Researcher: The target is a bacterial sensory transduction regulator from Porphyromonas.

Target sequence: MSFFDKFKKQGSAAFAPSMVLPAVMEALTEAGFSPVRESATLVKYAEGSVLSYFCYREDEPDFLMAQANFERGAFGTEEELLLLRACAKTNCLQKAGKAYIDEQGDLSFTVENFLPWGTPIGLLTLYMRKALASTIAFFHETLQGLAEEAKVG

Starting nanobody: QVQLQESGGGLVQPGGSLRLSCAASGRTDDIFGMSWFRQAPGKEREFVAVAYSLTGRLFYADSVQGRFTVSRDDAKNTVYLQMNSLKPEDTAVYYCAIGLFALNPSNVQYWGQGTQVTVSS

Predicted structure:
Amino acid sequence: MSFFDKFKKQGSAAFAPSMVLPAVMEALTEAGFSPVRESATLVKYAEGSVLSYFCYREDEPDFLMAQANFERGAFGTEEELLLLRACAKTNCLQKAGKAYIDEQGDLSFTVENFLPWGTPIGLLTLYMRKALASTIAFFHETLQGLAEEAKVG
Amino acid sequence: QVQLQESGGGLVQPGGSLRLSCAASGRTDDIFGMSWFRQAPGKEREFVAVAYSLTGRLFYADSVQGRFTVSRDDAKNTVYLQMNSLKPEDTAVYYCAIGLFALNPSNVQYWGQGTQVTVSS
């Protein structure tokens, strides 16, 4: 019996895996978004013009992810050093989010969290959505500042 | 559900000054940046200035750098645009905006209704 099995036996199940994305949908709708169930694993929503996703896989039931992806030039510069420095500052200074350049050279932002038994999915969804938006905004603001500093005046 | 109301526009002589205000009301707890855009007759809406909330950075279009100052009062959810040394080419409708990426009009979540600024002799 593992340490985690002991905690599961002491608590009641808070959710079935099949109910996670419906709960995400409900929370986003109550918060004023217009989410769409895009697939078995994806809920899509718009943060202004930014397409964002919640991803949940029933074969990995203890984990929920929020994500947004951008083409490399979406923020006004494709200069790799500036992008990498903005990612690094963002990862250092923003809680819960990740910013990185993927293998295709495009930008990804993620918020990932475990789903322990008893997790209030609705509340977590709203925190993860806010963390994702904050991570993207901080990256953008930081990149703009770095680009201005790179201009020798 | 955020509403934006601009004020402070008007007619001014070249070299003069105006101060614009934009107050946000409604669900304001997710405001990341408040910005100003402008649209002259026959032209596309263009970025003027932004006051970022997370970093505190202020950023300006090249055409207004050194003449305009953006600031915020977070307690009132209000952004200001102090416009000095005004030129006839500054004549436009000025819009307040909120969005995740407040530099690009297509990324704006909420727009104000606009306030007219006219600079003429």
């Amino acid at each position: 019996m593992s340490f985690f099995d002991k905690f599961k036996k002491q608590g009641s199940a808070a959710f079935a895996p099949s109910m996670v994305l419906p709960a995400v949908m409900e929370a986003l709708t109550e918060a004023g978004f217009s989410p769409v169930r895009e697939s078995a694993t994806l809920v899509k929503y718009a943060e202004g013009s930014v397409l964002s996703y919640f991803c949940y896989r029933e074969d990995e039931p203890d984990f929920l992810m929020a994500q947004a992806n951008f083409e490399r030039g979406a923020f006004g510069t494709e200069e790799e050093l500036l992008l990498l420095r903005a990612c690094a500052k963002t990862n250092c200074l923003q809680k819960a989010g990740k910013a990185y350049i993927d293998e295709q050279g495009d930008l990804s932002f993620t918020v990932e969290n475990f789903l322990p038994w008893g997790t209030p999915i609705g509340l977590l969804t709203l925190y993860m959505r806010k963390a994702l938006a904050s991570t993207i905004a901080f990256f953008h603001e930081t990149l703009q500042g770095l680009a201005e500093e790179a201009k020798v005046g | 559900q955020v509403q934006l109301q601009e004020s402070g526009g008007g007619l001014v002589q070249p070299g003069g000054s105006l101060r614009l205000s934009c107050a946000a009301s409604g669900r304001t707890d997710d405001i990341f940046g408040m910005s100003w855009f402008r649209q002259a007759p026959g032209k596309e809406r263009e970025f003027v200035a932004v006051a970022y909330s997370l970093t505190g950075r202020l950023f300006y279009a090249d055409s207004v750098q050194g003449r305009f100052t953006v600031s915020r009062d977070d307690a009132k959810n209000t952004v200001y645009l102090q416009m000095n040394s005004l030129k006839p080419e500054d004549t436009a409708v000025y819009y307040c905006a909120i969005g995740l990426f407040a530099l690009n009009p297509s990324n704006v979540q909420y727009w104000g209704q606009g306030t007219q600024v006219t600079v003429s002799s």

Modeller: All structures and binding outcomes here are computed predictions, not measurements.

Researcher: The first trial makes Phe32Thr in the binder's CDR1 and Tyr52Trp in CDR2. What happens?

Modeller: Phe32 rests on the target's helical Ala133, Ser134 and Ala137, while Tyr52 meets target His140 and Glu141 and hydrogen-bonds to Gln144. The pair scores below the starting design, which remains the incumbent. No reliable pose emerges, and neither mutation can be singled out.

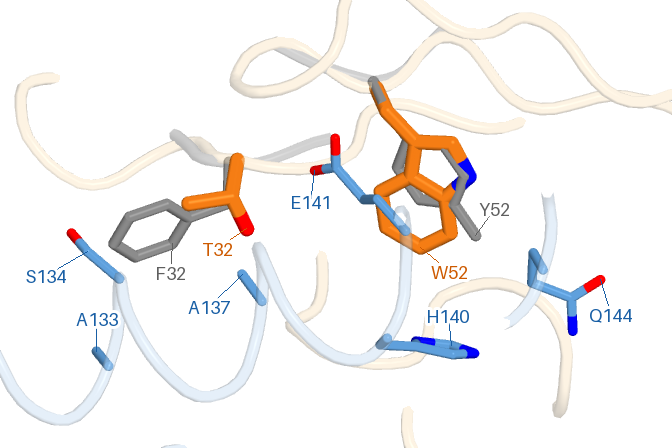
Phe32Thr and Tyr52Trp near target Ala133, Ala137 and His140, with old side chains gray, new ones orange and target residues blue. These views use one predicted model apiece and draw its polar contacts as dashes; the text goes by what most predictions agree on, which may be fewer bonds.

Researcher: What about Phe59Gln in CDR2 with Phe101Leu in CDR3?

Modeller: Phe59 lies against target Gln144 and Glu148, and Phe101 against Val50, Phe70, Phe75, Ile136 and His140. Predicted affinity rises, making this the incumbent. Gln59 only grazes Gln144, while Leu101 keeps Val50, Phe75 and His140. A smaller hydrophobic residue apparently suffices for that greasy patch, though either mutation could supply the gain.

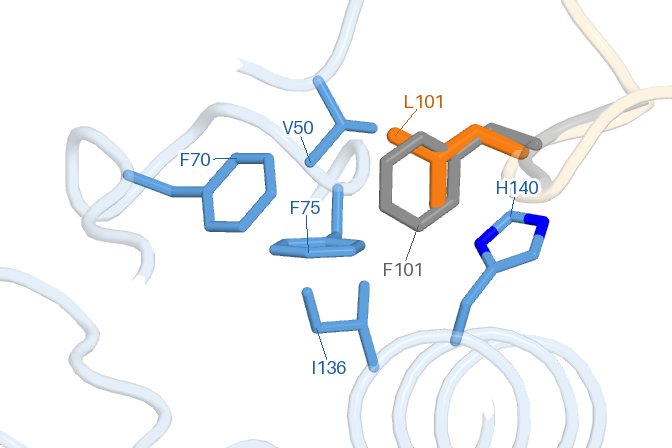
Phe101Leu among target Val50, Phe70, Phe75, Ile136 and His140.

Researcher: And Tyr52His with Leu100Phe in CDR3?

Modeller: Tyr52 touches target His140 and Glu141; Leu100 sits against Val50, Ala133 and Ala137. This scores far below the incumbent, with no dependable pose. Added polarity at 52 or bulk at 100 might be responsible.

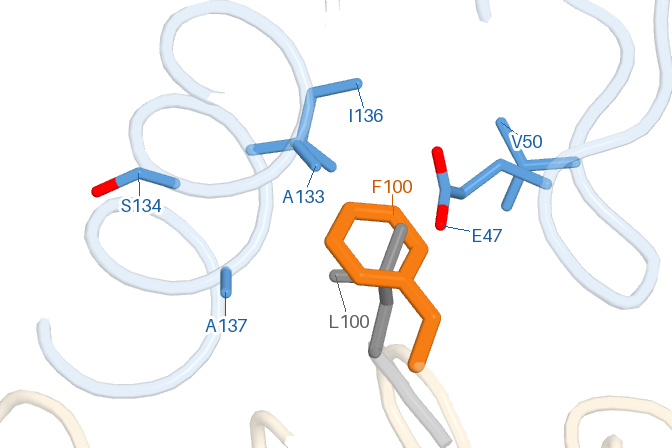
Leu100Phe beside target Val50, Ala133, Ile136 and Ala137.

Researcher: What does Thr55Arg do in CDR2?

Modeller: Thr55 contacts target Phe138 and Glu141, hydrogen-bonding to the latter through backbone and side chain. Predicted affinity is essentially unchanged, so threonine stays. Arginine trades the side-chain bond for one to target Thr142, and binder Gly56 and Arg57 gain backbone bonds to Glu141. Repulsion from the target's nearby Lys89 may offset those gains.

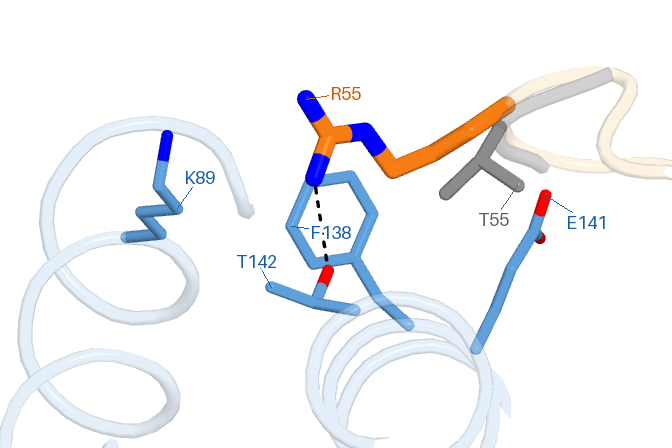
Thr55Arg with target Lys89, Phe138, Glu141 and Thr142.

Researcher: And Thr55Ile?

Modeller: This replaces the same threonine on target Phe138 and Glu141. It is predicted to diminish binding sharply and yields no trustworthy pose. Isoleucine's side chain cannot hydrogen-bond as threonine's and arginine's do, which probably matters beside a charged glutamate.

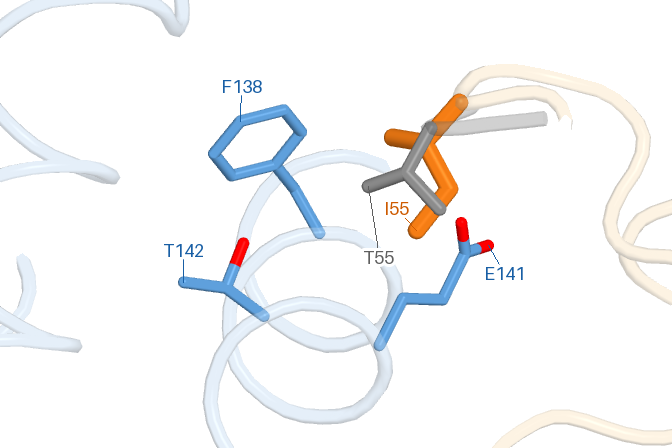
Thr55Ile laid onto the earlier design's pose, near target Phe138, Glu141 and Thr142.

Researcher: How do Phe32Tyr and Tyr52Phe fare together?

Modeller: Phe32 covers target Ala133, Ser134 and Ala137, and Tyr52 covers His140 and Glu141. The variant scores above the incumbent and replaces it. Both rings keep their partners, one gaining a hydroxyl and the other losing one, so the contacts don't explain the improvement.

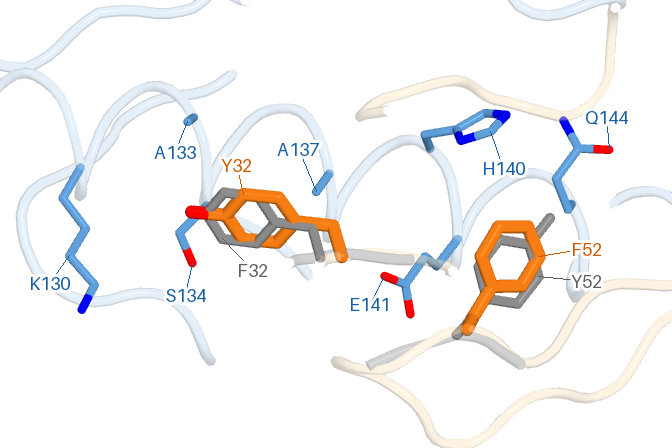
Phe32Tyr and Tyr52Phe along target Ala133, Ser134, Ala137, His140 and Glu141.

Researcher: What about Leu100Glu?

Modeller: Leu100 now nestles among target Val50, Ala133, Ile136 and Ala137. Predicted affinity falls steeply, and the pose is uncertain. Burying a negative charge among nonpolar side chains, near target Glu47, is probably costly.

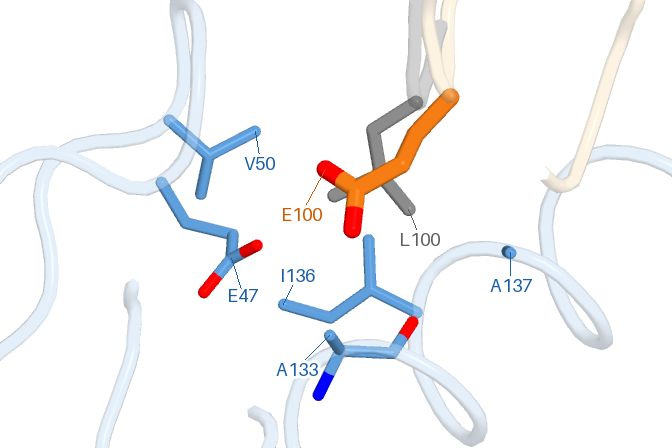
Leu100Glu near target Glu47, Val50, Ala133, Ile136 and Ala137.

Researcher: What does Thr55Arg do with Tyr32 and Phe52 in place?

Modeller: Thr55 still touches target Phe138 and bonds to Glu141. Here the mutation is predicted to boost binding and joins the incumbent. Arg55 again bonds to target Thr142, and binder Gly56 and Arg57 to Glu141, but Arg55 now also packs against Thr142. That closer fit may outweigh repulsion from Lys89, although the contacts differ little from the earlier trial.

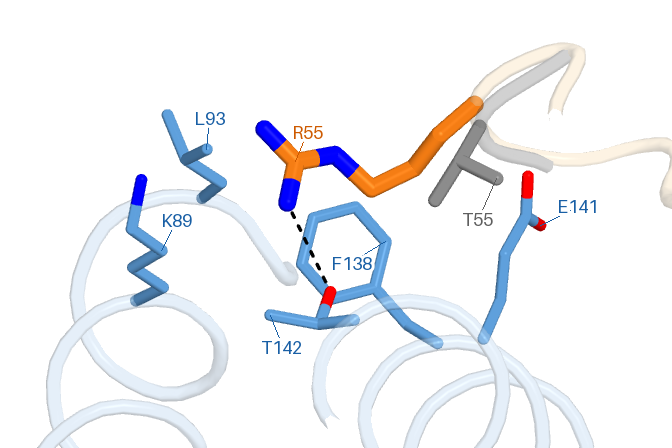
Thr55Arg with target Lys89, Leu93, Phe138, Glu141 and Thr142.

Researcher: And Leu100Met?

Modeller: Leucine occupies the target patch of Val50, Ala133, Ile136 and Ala137. The variant scores about level with the incumbent, so leucine stays. Methionine keeps those contacts and reaches target Glu47, while binder Arg27 loses its bond to the backbone of target Ala31. A flexible nonpolar chain seems an adequate substitute.

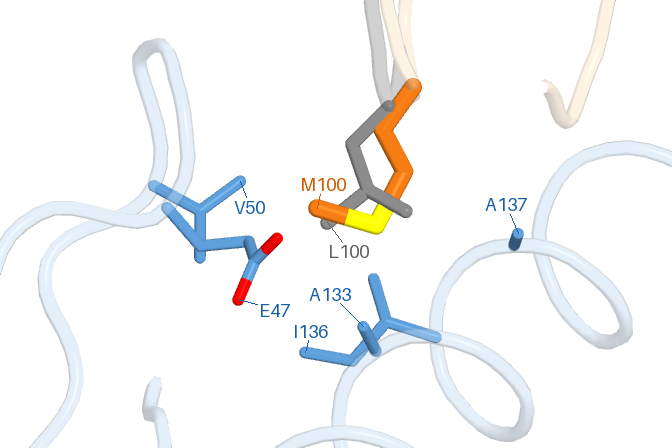
Leu100Met beside target Glu47, Val50, Ala133, Ile136 and Ala137.

Researcher: What follows from Tyr32Lys?

Modeller: Tyr32 lies across target Ala133, Ser134 and Ala137. Predicted affinity falls a long way, leaving no credible pose. These small residues likely suit a broad ring, and lysine may also be repelled by target Lys130.

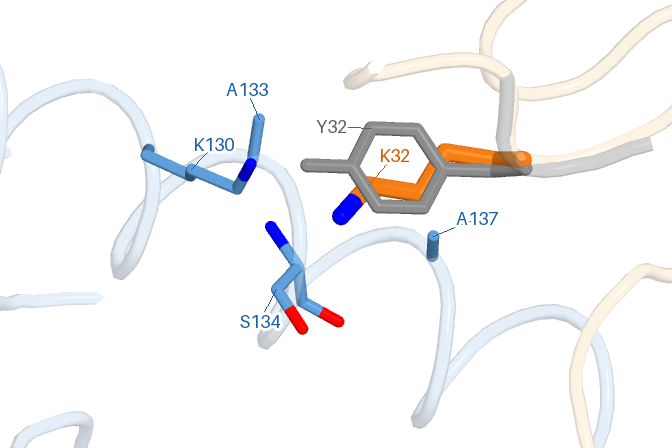
Tyr32Lys laid onto the earlier design's pose, near target Lys130, Ala133, Ser134 and Ala137.

Researcher: How about Leu103Lys and Ser106Thr, both in CDR3?

Modeller: Leu103 leans on target His140 and Gln144, while Ser106 just brushes Ser49. Together they score far below the incumbent. Lys103 hydrogen-bonds to Gln144, Thr106 makes a backbone bond to Ser49, and binder Arg57 gains a salt bridge to target Glu148. However, the packing at 103 disappears, binder Leu101 leaves target Val50, and binder Gln59 loses a bond to Gln144. The new polar contacts apparently cannot repay those losses.

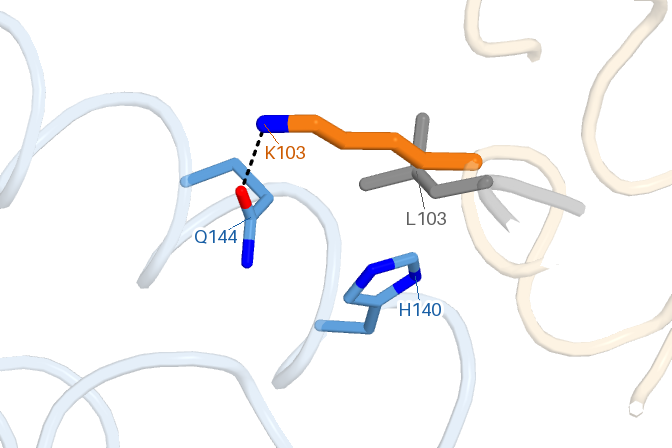
Leu103Lys beside target His140 and Gln144.

Researcher: And Leu100Tyr with Leu101Asn?

Modeller: Both leucines touch target Val50, with Leu100 also on Ala133, Ile136 and Ala137, and Leu101 on Phe70, Phe75 and His140. The pair is predicted to diminish binding greatly. No convincing pose results; plausibly tyrosine is too bulky, asparagine too polar for this hydrophobic surface, or both.

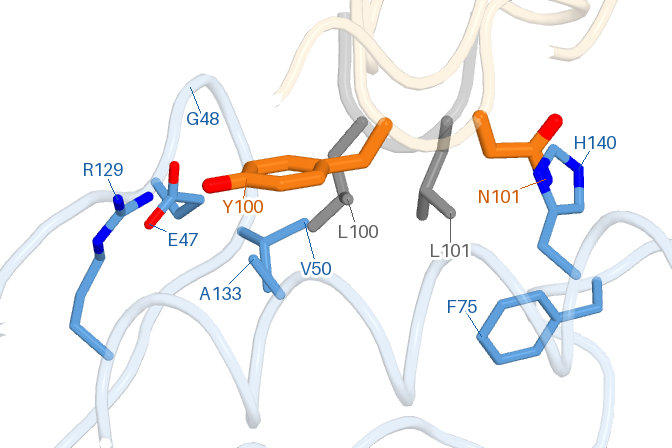
Leu100Tyr and Leu101Asn laid onto the earlier design's pose, near target Val50, Phe75, Ala133 and His140.

Researcher: What about Leu100Phe with Asn107Gly, also in CDR3?

Modeller: Leu100 holds its nonpolar patch, and Asn107 hydrogen-bonds to Ser49 in a target loop. This scores below the incumbent. Phe100 touches target Glu47, Val50 and Ile136 but loses Ala133 and Ala137. Gly107 hardly reaches Ser49, though binder Ser106 gains a backbone bond there. Either a poorly fitting ring or the missing asparagine could explain the drop.

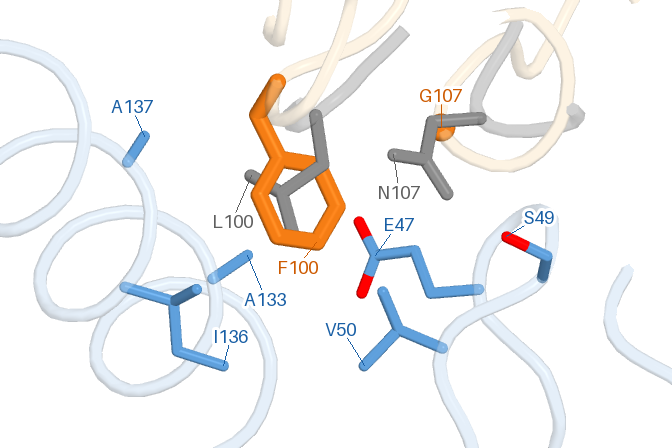
Leu100Phe and Asn107Gly with target Glu47, Ser49, Val50 and Ile136.

Researcher: How does Arg55Thr with Leu100Ile compare?

Modeller: Arg55 engages target Phe138, Glu141 and Thr142; Leu100 contacts Val50, Ala133, Ile136 and Ala137. Predicted affinity falls. Ile100 retains those partners, adding target Glu47 and a backbone bond to His140. Thr55 gives up Thr142, and binder Gly56 and Arg57 lose their bonds to Glu141. The reversion may account for the fall, but isoleucine's effect isn't isolated.

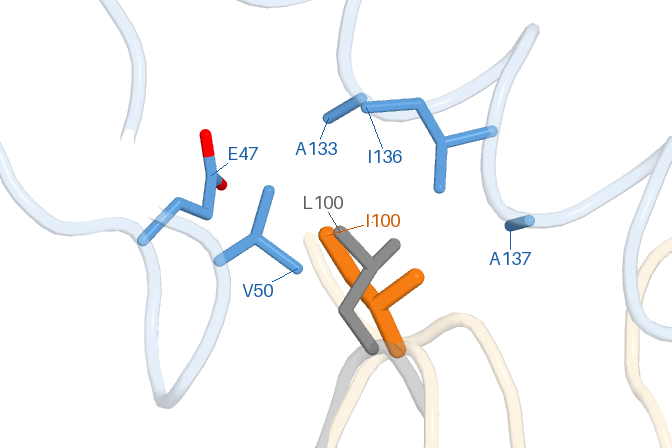
Leu100Ile among target Glu47, Val50, Ala133, Ile136 and Ala137.

Researcher: And Phe52Tyr?

Modeller: Phe52 sits on target His140 and Glu141. The mutation is predicted to diminish binding, so phenylalanine stays. Tyrosine keeps both contacts and binder Asp29 gains a salt bridge to target Lys130, but binder Arg57 and Gln59 lose their hold on target Gln144. The hydroxyl may disturb those neighbours, suggesting that Tyr52Phe contributes to the earlier paired gain.

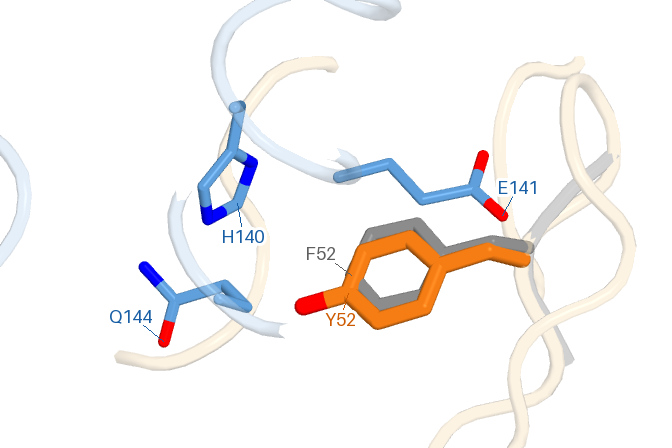
Phe52Tyr beside target His140, Glu141 and Gln144.

Researcher: Which design is best overall?

Modeller: The incumbent carrying Phe32Tyr, Tyr52Phe, Thr55Arg, Phe59Gln and Phe101Leu. It scores far above the start, with moderate confidence in its modelled interface.

Its sequence: QVQLQESGGGLVQPGGSLRLSCAASGRTDDIYGMSWFRQAPGKEREFVAVAFSLRGRLQYADSVQGRFTVSRDDAKNTVYLQMNSLKPEDTAVYYCAIGLLALNPSNVQYWGQGTQVTVSS

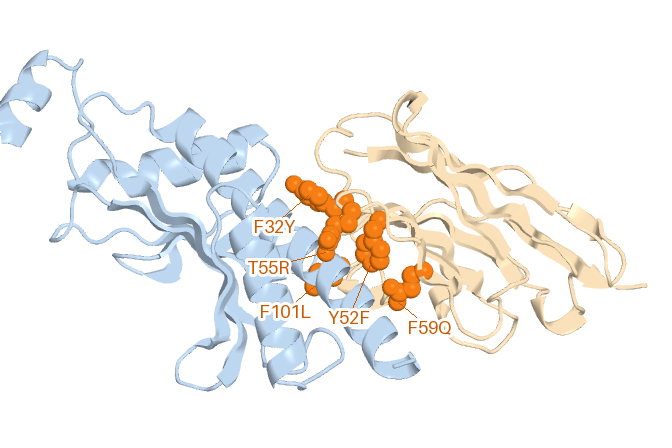
The final complex, with the target pale blue, the binder pale orange and side chains that differ from the start as orange spheres.

Researcher: What does this target want from a binder?

Modeller: The predictions favor covering the target's helical face from Ala133 to Gln144 with aromatic rings at binder positions 32 and 52, preferably phenylalanine at 52. They favor aliphatic residues in CDR3: leucine or methionine at 100 and leucine at 101 around target Val50, and probably leucine at 103 against His140. Binder position 55 suits a hydrogen-bonding side chain near target Glu141 and Thr142, with arginine ahead once Tyr32 and Phe52 are present. Binder Gln59 and Asn107 supply further hydrogen bonds.

The predictions argue against lysine at 32, glutamate at 100 and isoleucine at 55. Less certainly, since the evidence comes from paired mutations, they also disfavor rings at 100 and polar replacements at 101 or 103.